Shaping a nanobody against the toxin HicA

The nanobody covers a patch of HicA formed by beta strands, their neighbouring loops and a helical flank, where charged and polar side chains mix with prolines and other nonpolar residues. The target is the HicA toxin of Alphaproteobacteria, possibly just one domain of it.

Target sequence: MVKPAKLYQQLLASRAGVISFRDFVRLLEAFGFVHDRTIGSHRQYVHPKVPRSLPVQPTGKDAKRYQVRELLDIVEAYGLHIEK

Starting nanobody: QVQLQESGGGLVQPGGSLRLSCAASGFAFSSDDMYWVRQAPEKGLEWVSTIDKSGSKTYYKDSVKGRFTVSRDNAKNTLYLQMNSLKPEDAAQYYCAKRVYGYYGSDYGQSAGIYRGQGTQVTVSS

Computed backbone of the complex, before any changes:
């Protein structure tokens, strides 16, 4: 099981890299996002430094590329760090 | 309909203090975390402070820690920001804000985002 900090470095090195949904959620939680509520098919993850929710649609295998990109954009925009 | 109305901005000298207020209506205020964000001319929106729905947890941007205090009064549906030791770099339009829950994609309803009021101007002049 790859540690979240290494997952993050791998995604930064390969913008086209594929990540499993399970690993995406581990990375998301390592940045400090928590599941706040679910609306329809989307989990609403929130972070105290981010004034919007991050909607995440569960998948059976790989995380969707746009969800991964949205997380990376938010991390950069709000200066988030791996906390765990 | 959600409404957020900020007030309390003004002109102060460096080292001065201001207390911002945000009157909220149209949603269950006591059920939402609330945010203060700010925007200086030709700059992006910058996160300043967060307070959770109960008021028990507060978070601050590093550059304002120890100078700003966020609080809320859930009985009055009001959010506050006490700003002390103001610096020129604190000058901005200040907004209170809340999350708008939603989705990605065209097949779904409301997009996730941020709701903010019209803001109140804070000016710090030497």
């Amino acid at each position: 099981m790859v540690k979240p900090a290494k997952l993050y470095q791998q995604l930064l090195a390969s913008r086209a890299g594929v990540i499993s949904f399970r690993d995406f959620v581990r990375l998301l939680e390592a940045f400090g996002f928590v599941h706040d509520r679910t609306i329809g098919s989307h989990r609403q993850y929130v972070h105290p430094k981010v004034p919007r929710s991050l909607p995440v649609q569960p998948t059976g295998k790989d995380a969707k590329r746009y969800q991964v990109r949205e997380l990376l954009d938010i991390v950069e925009a709000y200066g988030l760090h791996i906390e765990k | 309909q959600v409404q957020l109305q900020e007030s309390g901005g003004g002109l102060v000298q460096p080292g001065g203090s201001l207390r911002l207020s945000c009157a909220a209506s149209g949603f269950a205020f006591s059920s939402d975390d609330m945010y203060w964000v700010r925007q200086a001319p030709e700059k992006g929106l910058e996160w300043v402070s967060t307070i959770d729905k109960s008021g028990s947890k507060t978070y601050y941007k590093d550059s304002v820690k120890g100078r700003f205090t966020v609080s809320r009064d859930n009985a009055k549906n009001t959010l506050y920001l006490q700003m002390n030791s103001l610096k020129p770099e604190d000058a901005a339009q200040y907004y209170c804000a809340k999350r708008v829950y939603g989705y990605y994609g065209s097949d779904y309803g409301q997009s996730a985002g941020i709701y903010r009021g019209q803001g109140t101007q804070v000016t710090v002049s030497s």

All structures and binding outcomes here are computer predictions, not measurements. Numbering runs sequentially along each chain, and target residues are marked as HicA's, with all others belonging to the nanobody. Each mutant is built from and compared with the running best, initially the starting nanobody.

What does p.Arg99Gly/p.Tyr104Phe/p.Tyr108Lys/p.Ile114Val do to CDR3, the third binding loop? Arg99 rests against HicA Val46, Arg52 and Ser53, Tyr104 hydrogen-bonds to HicA Arg52 and Glu70, and Ile114 touches HicA Pro51. Tyr108 has no steady partner.

Result: Computed binding goes down sharply, and no reliable bound arrangement emerges. Lost packing and hydrogen bonds may both contribute.

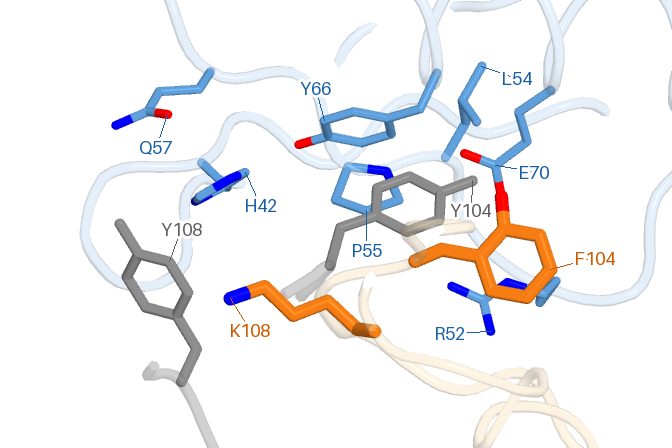
Edits p.Tyr104Phe/p.Tyr108Lys near HicA Arg52, Tyr66 and Glu70, with old side chains gray, new ones orange and target residues blue. Dashes in these pictures mark polar contacts in a single prediction; only those that persist from model to model count as bonds in the text.

What about p.Arg99Ala alone, trimming the side chain that lies along HicA Val46, Arg52 and Ser53?

Result: Predicted binding is greatly reduced, again without a dependable pose. Alanine is probably too short to fill the space that arginine covers.

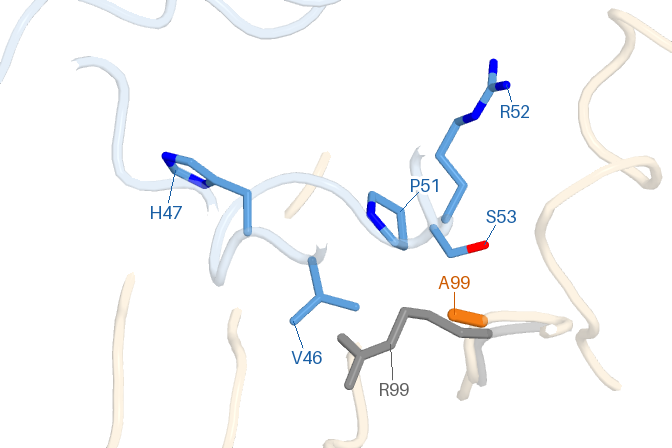
Edit p.Arg99Ala beside HicA Val46, Arg52 and Ser53.

How does p.Ala112Lys fare, where a small CDR3 residue sits against HicA Pro55?

Result: It ranks worse. Lys112 finds no steady partner and Tyr104 also leaves HicA Pro55, although Asp32 gains a salt bridge to HicA Arg37. A long, charged side chain seems ill suited to this nonpolar spot.

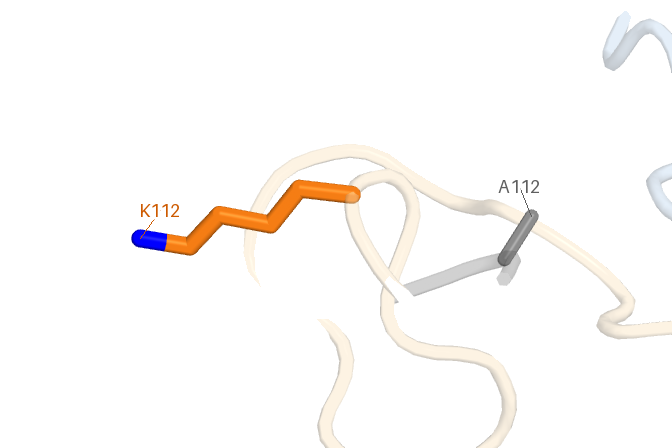
Edit p.Ala112Lys, with the old binder laid onto the new pose.

What follows from p.Lys53Arg/p.Tyr101Trp/p.Gly102Val? Lys53 in CDR2 makes no lasting contact. In CDR3, Tyr101 hydrogen-bonds to HicA Asp36 and lies on HicA Arg37, Ile39, Gln44 and Ser53, while the Gly102 backbone bonds to HicA Gln44.

Result: Predicted binding is improved, and all three edits enter the running best. In a shifted pose, Arg53 forms a salt bridge with HicA Asp36 and bonds to its backbone, despite the like charge of HicA Arg37 nearby. Trp101 spreads onto HicA Val46, Val102 loses its bond, and Ser31 and Asp32 engage HicA Arg37. Charge pairing and the broader ring plausibly help, but neither is tested alone.

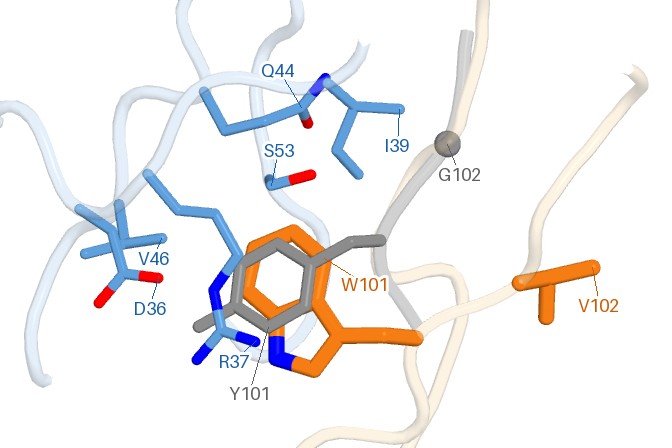
Edits p.Tyr101Trp/p.Gly102Val near HicA Asp36, Ile39, Gln44 and Val46.

What happens with p.Asp32Glu/p.Trp101Tyr/p.Asp107Tyr? Asp32 in CDR1 pairs with HicA Arg37, Trp101 covers the target's strands, and Asp107 in CDR3 hydrogen-bonds to HicA Ser41 and His42.

Result: The mutant is predicted to diminish binding. Glu32 keeps the salt bridge and Tyr101 bonds to HicA Asp36 and Arg37, but Tyr107 disengages as the pose moves. Losing the hold on HicA Ser41 may be part of the cost.

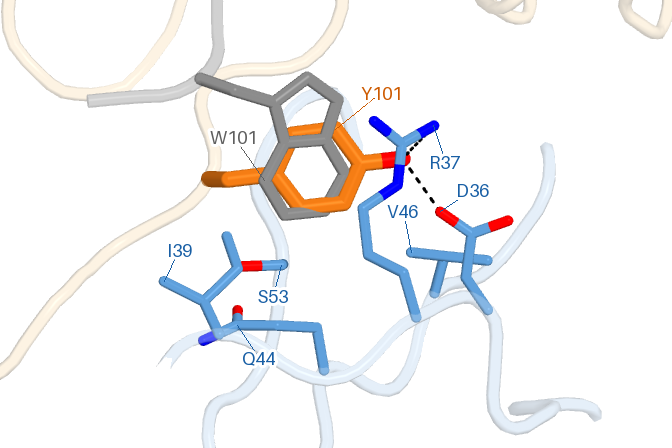
Edit p.Trp101Tyr against HicA Asp36, Arg37 and Ile39.

How does the complex respond to p.Ser31Tyr/p.Gly109Leu/p.Ile114Glu? The backbones of Ser31 in CDR1 and Gly109 in CDR3 bond to HicA Arg37 and Gln44 respectively, and Ile114 leans on HicA Pro51.

Result: The edits are predicted to destabilize it severely. The pose changes, with Tyr31 keeping its bond while Leu109 and Glu114 lose contact. Bulk replacing a flexible glycine, or charge beside the target's proline, could be responsible.

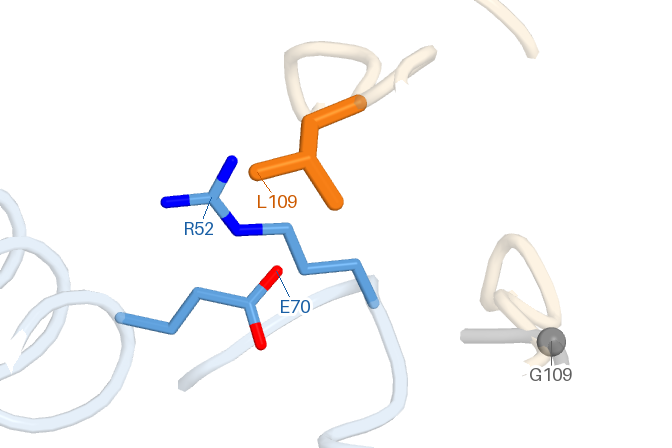
Edit p.Gly109Leu near HicA Arg52 and Glu70, with the old binder overlaid.

What does p.Asp107Tyr do by itself, replacing the residue bonded to HicA Ser41 and His42?

Result: It ranks far worse. Tyr107 makes no stable contact, the nanobody shifts, and Asp32 loses its salt bridge. In this version of CDR3, the small aspartate apparently tethers the loop.

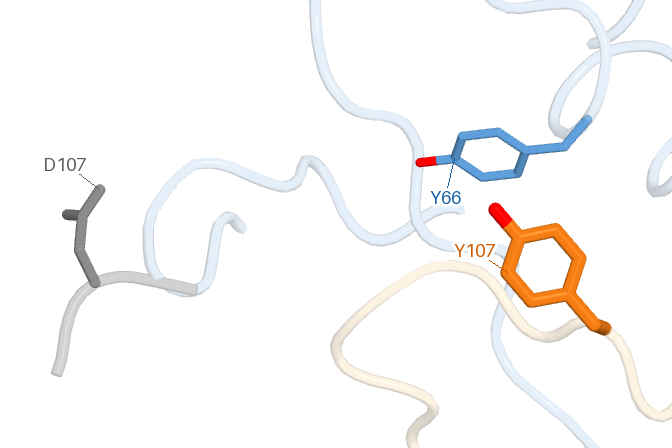
Edit p.Asp107Tyr near HicA Tyr66, with the old binder overlaid.

And p.Trp101Gln, exchanging the ring that spans HicA Asp36, Arg37, Ile39, Gln44, Val46 and Ser53?

Result: Computed binding goes down steeply, and the nanobody cannot be placed with confidence. A flexible amide probably cannot replace a broad, flat surface on these strands.

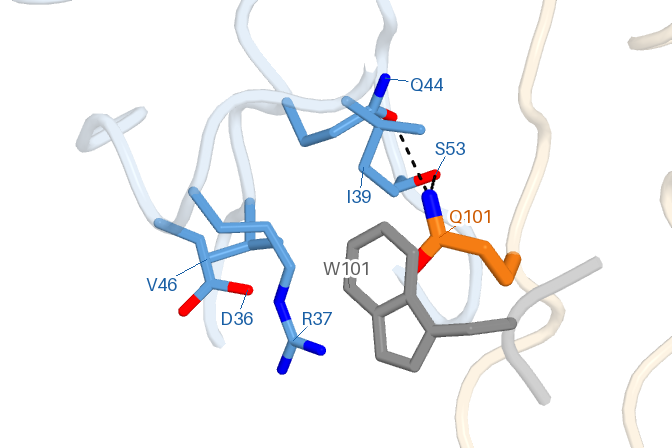
Edit p.Trp101Gln among HicA Ile39, Gln44 and Val46.

Where does p.Ser31Asn/p.Trp101Tyr/p.Tyr103Asp/p.Gln110Gly lead? Ser31 bonds to HicA Arg37, and both aromatic residues touch HicA Ile39. Gln110 in CDR3 meets HicA Arg52 and Pro55 and bonds to the HicA Ser53 backbone.

Result: Predicted binding is reduced. In an altered pose, Asn31 keeps its bond and Tyr101 and Asp103 still reach HicA Ile39, but Gly110 loses contact. That loss or the smaller ring at 101 may matter.

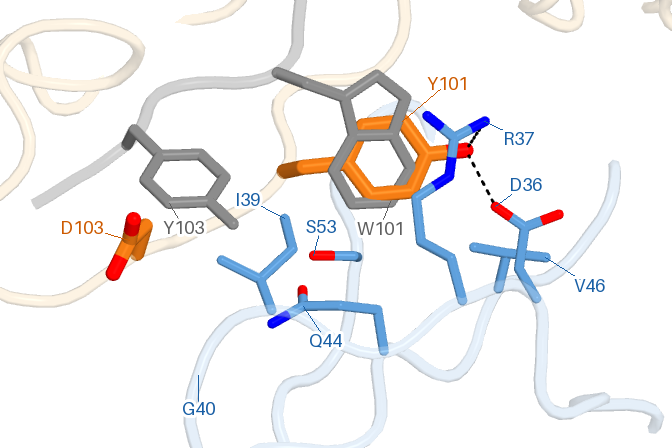
Edits p.Trp101Tyr/p.Tyr103Asp near HicA Arg37, Ile39 and Gly40.

What is the effect of p.Tyr35Phe/p.Trp101Thr/p.Asp107Asn/p.Ser111His? Tyr35 in CDR1 grazes the loop around HicA Pro48, Trp101 covers the strands, Asp107 holds HicA Ser41, and Ser111 in CDR3 hydrogen-bonds to HicA Pro51 and Ser53.

Result: This mutant ranks worse. As the pose shifts, Phe35 settles on HicA Val50 and Pro51, but Thr101 only skims the strands and Asn107 and His111 detach. The CDR3 losses probably outweigh the new packing.

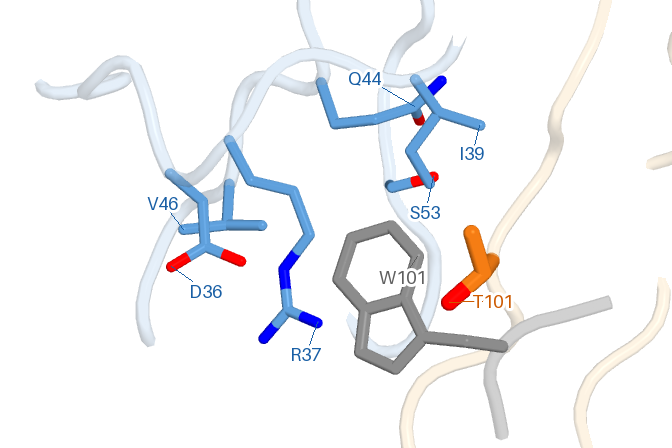
Edit p.Trp101Thr facing HicA Ile39, Gln44 and Ser53.

How does p.Tyr103Asn compare, changing a ring that rests on HicA Ile39?

Result: It is predicted to diminish binding greatly. Asn103 loses touch with the target, the pose moves, and the Asp32 salt bridge breaks. Contact with HicA Ile39 may help seat the whole loop.

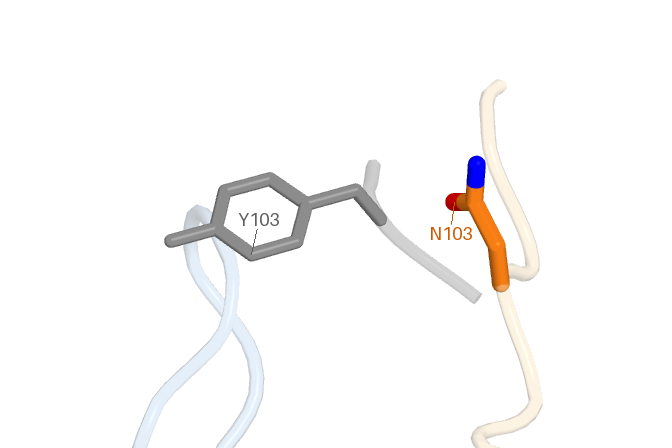
Edit p.Tyr103Asn, with the old binder laid onto the new pose.

What about p.Tyr35Phe alone, where tyrosine lightly brushes HicA His47, Pro48, Val50 and Pro51?

Result: The edit is predicted to boost binding and joins the running best. Phe35 merely grazes HicA Pro48, so contacts do not explain the gain. Shedding a hydroxyl that lacks a steady target partner might help.

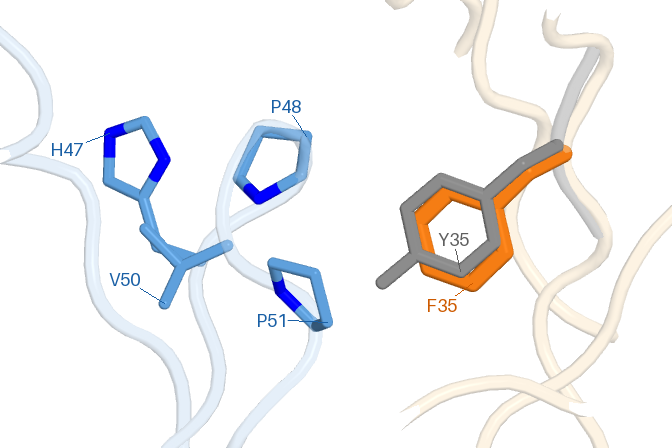
Edit p.Tyr35Phe beside HicA His47, Pro48, Val50 and Pro51.

What comes of p.Asp32Glu/p.Phe35Tyr/p.Trp101Tyr/p.Val102Tyr? Asp32 pairs with HicA Arg37, Phe35 skims HicA Pro48, Trp101 lies across the strands, and Val102 has no regular partner.

Result: Predicted binding is much reduced. Glu32 retains the salt bridge, Tyr35 bonds to HicA Val50, Tyr101 to HicA Asp36 and Arg37, and the Tyr102 backbone to HicA Gln44 and Ser53. However, the pose shifts and Arg53 and Arg99 lose bonds to the target's backbone, which the new bonds seemingly cannot offset.

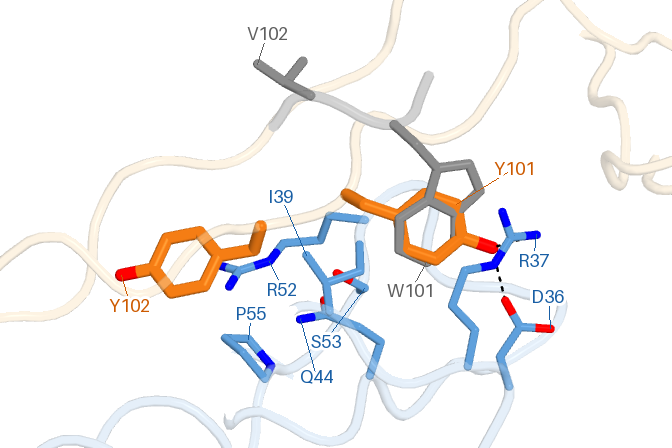
Edits p.Trp101Tyr/p.Val102Tyr near HicA Asp36, Gln44 and Ser53.

With Phe35 in place, what does p.Asp107Tyr do? Asp107 still bonds to HicA Ser41 and His42.

Result: Computed binding goes down. Tyr107 only brushes HicA Ile39 through His42, probably a poor exchange for those hydrogen bonds.

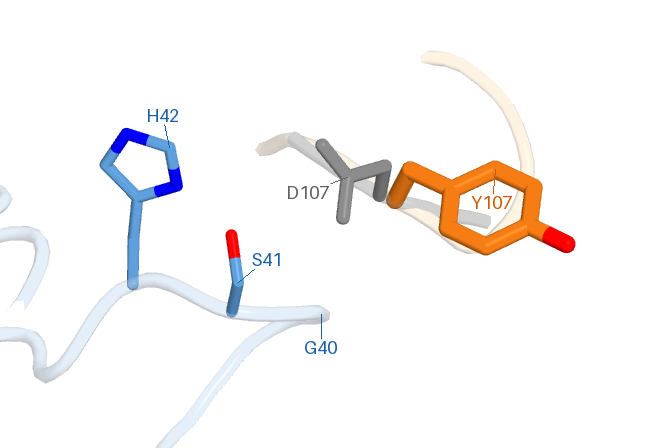
Edit p.Asp107Tyr beside HicA Gly40, Ser41 and His42.

How does p.Arg53Asn/p.Asp107Met/p.Gly109Tyr/p.Gln110Val fare? The old residues engage HicA Asp36, Ser41, Gln44 and Pro55 respectively.

Result: It ranks far worse. In the shifted pose, Asn53, Met107 and Val110 lack steady contacts, and Tyr109 just reaches HicA Arg52 and Glu70. Removing several polar attachments together is a likely cause.

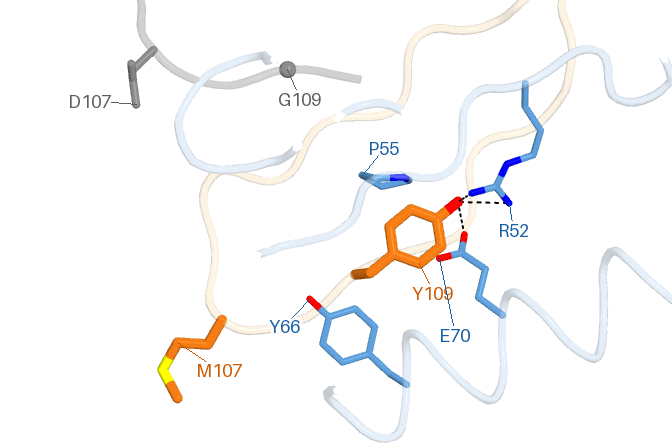
Edits p.Asp107Met/p.Gly109Tyr near HicA Arg52, Pro55 and Glu70, with the old binder overlaid.

What happens with p.Ser31Asn/p.Trp101Tyr/p.Asp107Tyr/p.Gln110His? These positions touch HicA Arg37, the strand surface, HicA Ser41 and HicA Pro55 respectively.

Result: The mutant is predicted to destabilize the complex. Asn31 and Tyr101 stay engaged as the pose moves, while Tyr107 and His110 come away. The earlier single edits suggest that losing Asp107 contributes.

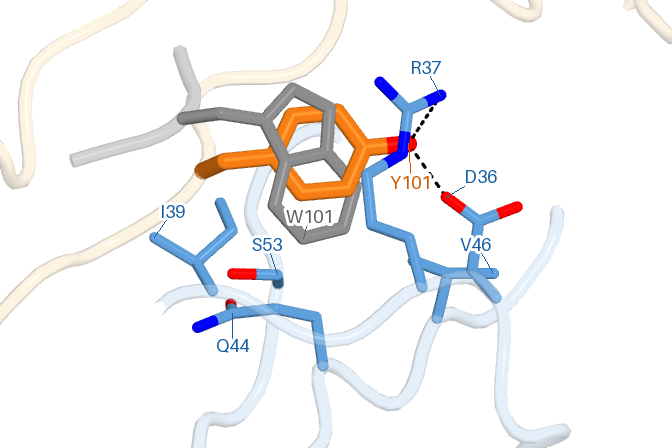
Edit p.Trp101Tyr near HicA Asp36, Arg37 and Gln44, with the old binder overlaid.

What does p.Tyr103Asp/p.Tyr104Gly/p.Asp107Tyr/p.Ala112Asn bring? Tyr103 rests on HicA Ile39, Tyr104 now lacks a steady partner, Asp107 holds HicA Ser41 and His42, and Ala112 grazes HicA Arg52.

Result: Computed binding goes up, and all four edits pass into the running best. In a new pose, Asp103 lies against HicA Ile39 and Gly40 and bonds to HicA Ser41 and His42. The Gly104 backbone also bonds to HicA His42. Tyr107 hydrogen-bonds to HicA Gln44 and Ser53 and covers HicA Arg52 and Pro55, while Asn112 remains peripheral. Asp103 appears to inherit the job of Asp107, perhaps aided by glycine's flexibility, which would explain why tyrosine is now tolerated.

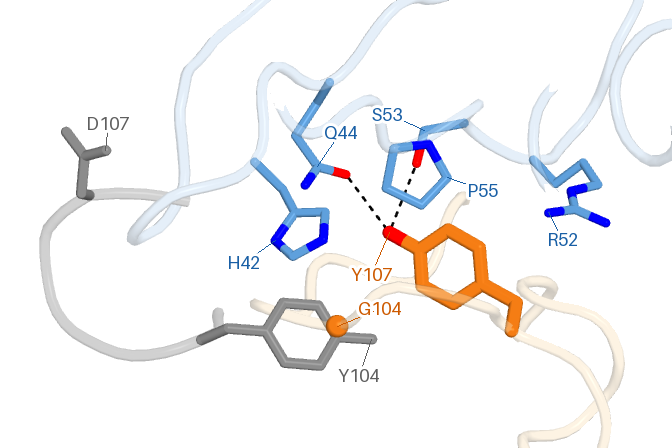
Edits p.Tyr104Gly/p.Asp107Tyr near HicA His42, Gln44 and Ser53, with the old binder overlaid.

What about p.Tyr107Pro, replacing the ring that meets HicA Gln44, Arg52, Ser53 and Pro55?

Result: Predicted binding is essentially unchanged, and Tyr107 stays. Pro107 has no lasting contact, and Tyr108 loses its bond to HicA Asp73. Contacts do not explain the tie, though proline's rigidity might compensate.

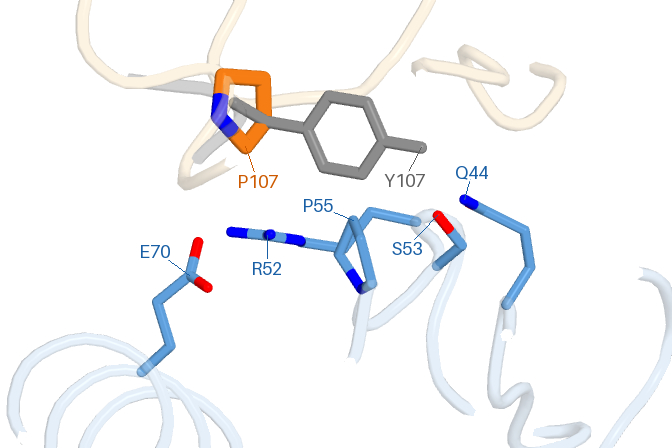
Edit p.Tyr107Pro near HicA Gln44, Arg52, Ser53 and Pro55.

How does p.Lys98Trp/p.Val102Leu/p.Tyr108Lys compare? In CDR3, Lys98 brushes HicA Pro51, the Val102 backbone now bonds to HicA Gln44, and Tyr108 rests on HicA Glu70 while bonding to HicA Asp73.

Result: It ranks worse. Trp98 and Leu102 preserve the old contacts, but Lys108 leaves the target's helix despite its complementary charge, and Ser31 and Gly105 lose backbone bonds. Losing the Tyr108 ring may contribute.

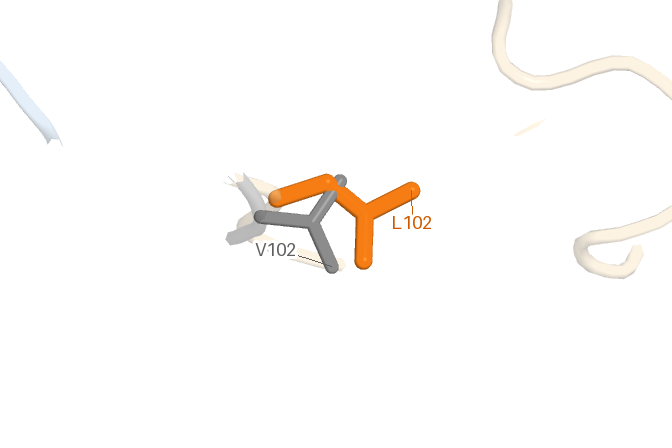
Close-up of edit p.Val102Leu.

The best design overall carries p.Tyr35Phe/p.Lys53Arg/p.Tyr101Trp/p.Gly102Val/p.Tyr103Asp/p.Tyr104Gly/p.Asp107Tyr/p.Ala112Asn. It ranks far better than the start, with a confidently predicted interface.

Final sequence: QVQLQESGGGLVQPGGSLRLSCAASGFAFSSDDMFWVRQAPEKGLEWVSTIDRSGSKTYYKDSVKGRFTVSRDNAKNTLYLQMNSLKPEDAAQYYCAKRVWVDGGSYYGQSNGIYRGQGTQVTVSS

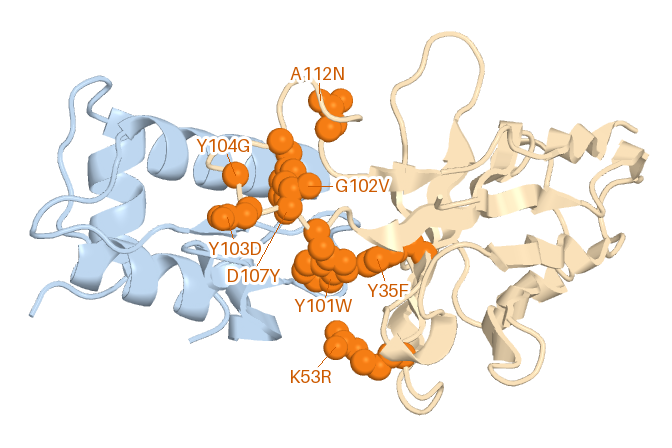
The final complex, with HicA pale blue, the nanobody pale orange and side chains that differ from the start as orange spheres.

What does HicA want from a binder? The predictions favor a long arginine at 99, lying along HicA Val46 and Pro51 through Ser53, and a broad aromatic ring at 101, preferably tryptophan, across the strands. They also favor an aspartate bonding to the loop at HicA Ser41, supplied from 107 or, in the remodelled CDR3, from 103 beside Gly104.

Around this core, the favored design pairs Arg53 with HicA Asp36 and Asp32 with HicA Arg37. Phenylalanine is preferred to tyrosine at 35 and joins Ile114 on HicA Pro51, while Tyr108 reaches the helix. Framework Trp47 rests on HicA Lys49 and Tyr78, and Thr50 and Tyr59 on HicA Pro48, although no edit tests them.

The predictions argue against shortening 99, putting smaller polar residues at 101, placing lysine at 112, breaking the contact between 103 and HicA Ile39, or removing Asp107 before another residue takes over its bonds. Extra contacts do not guarantee better predicted binding, and an edit that ranks worse alone can belong to a better design once its neighbours change.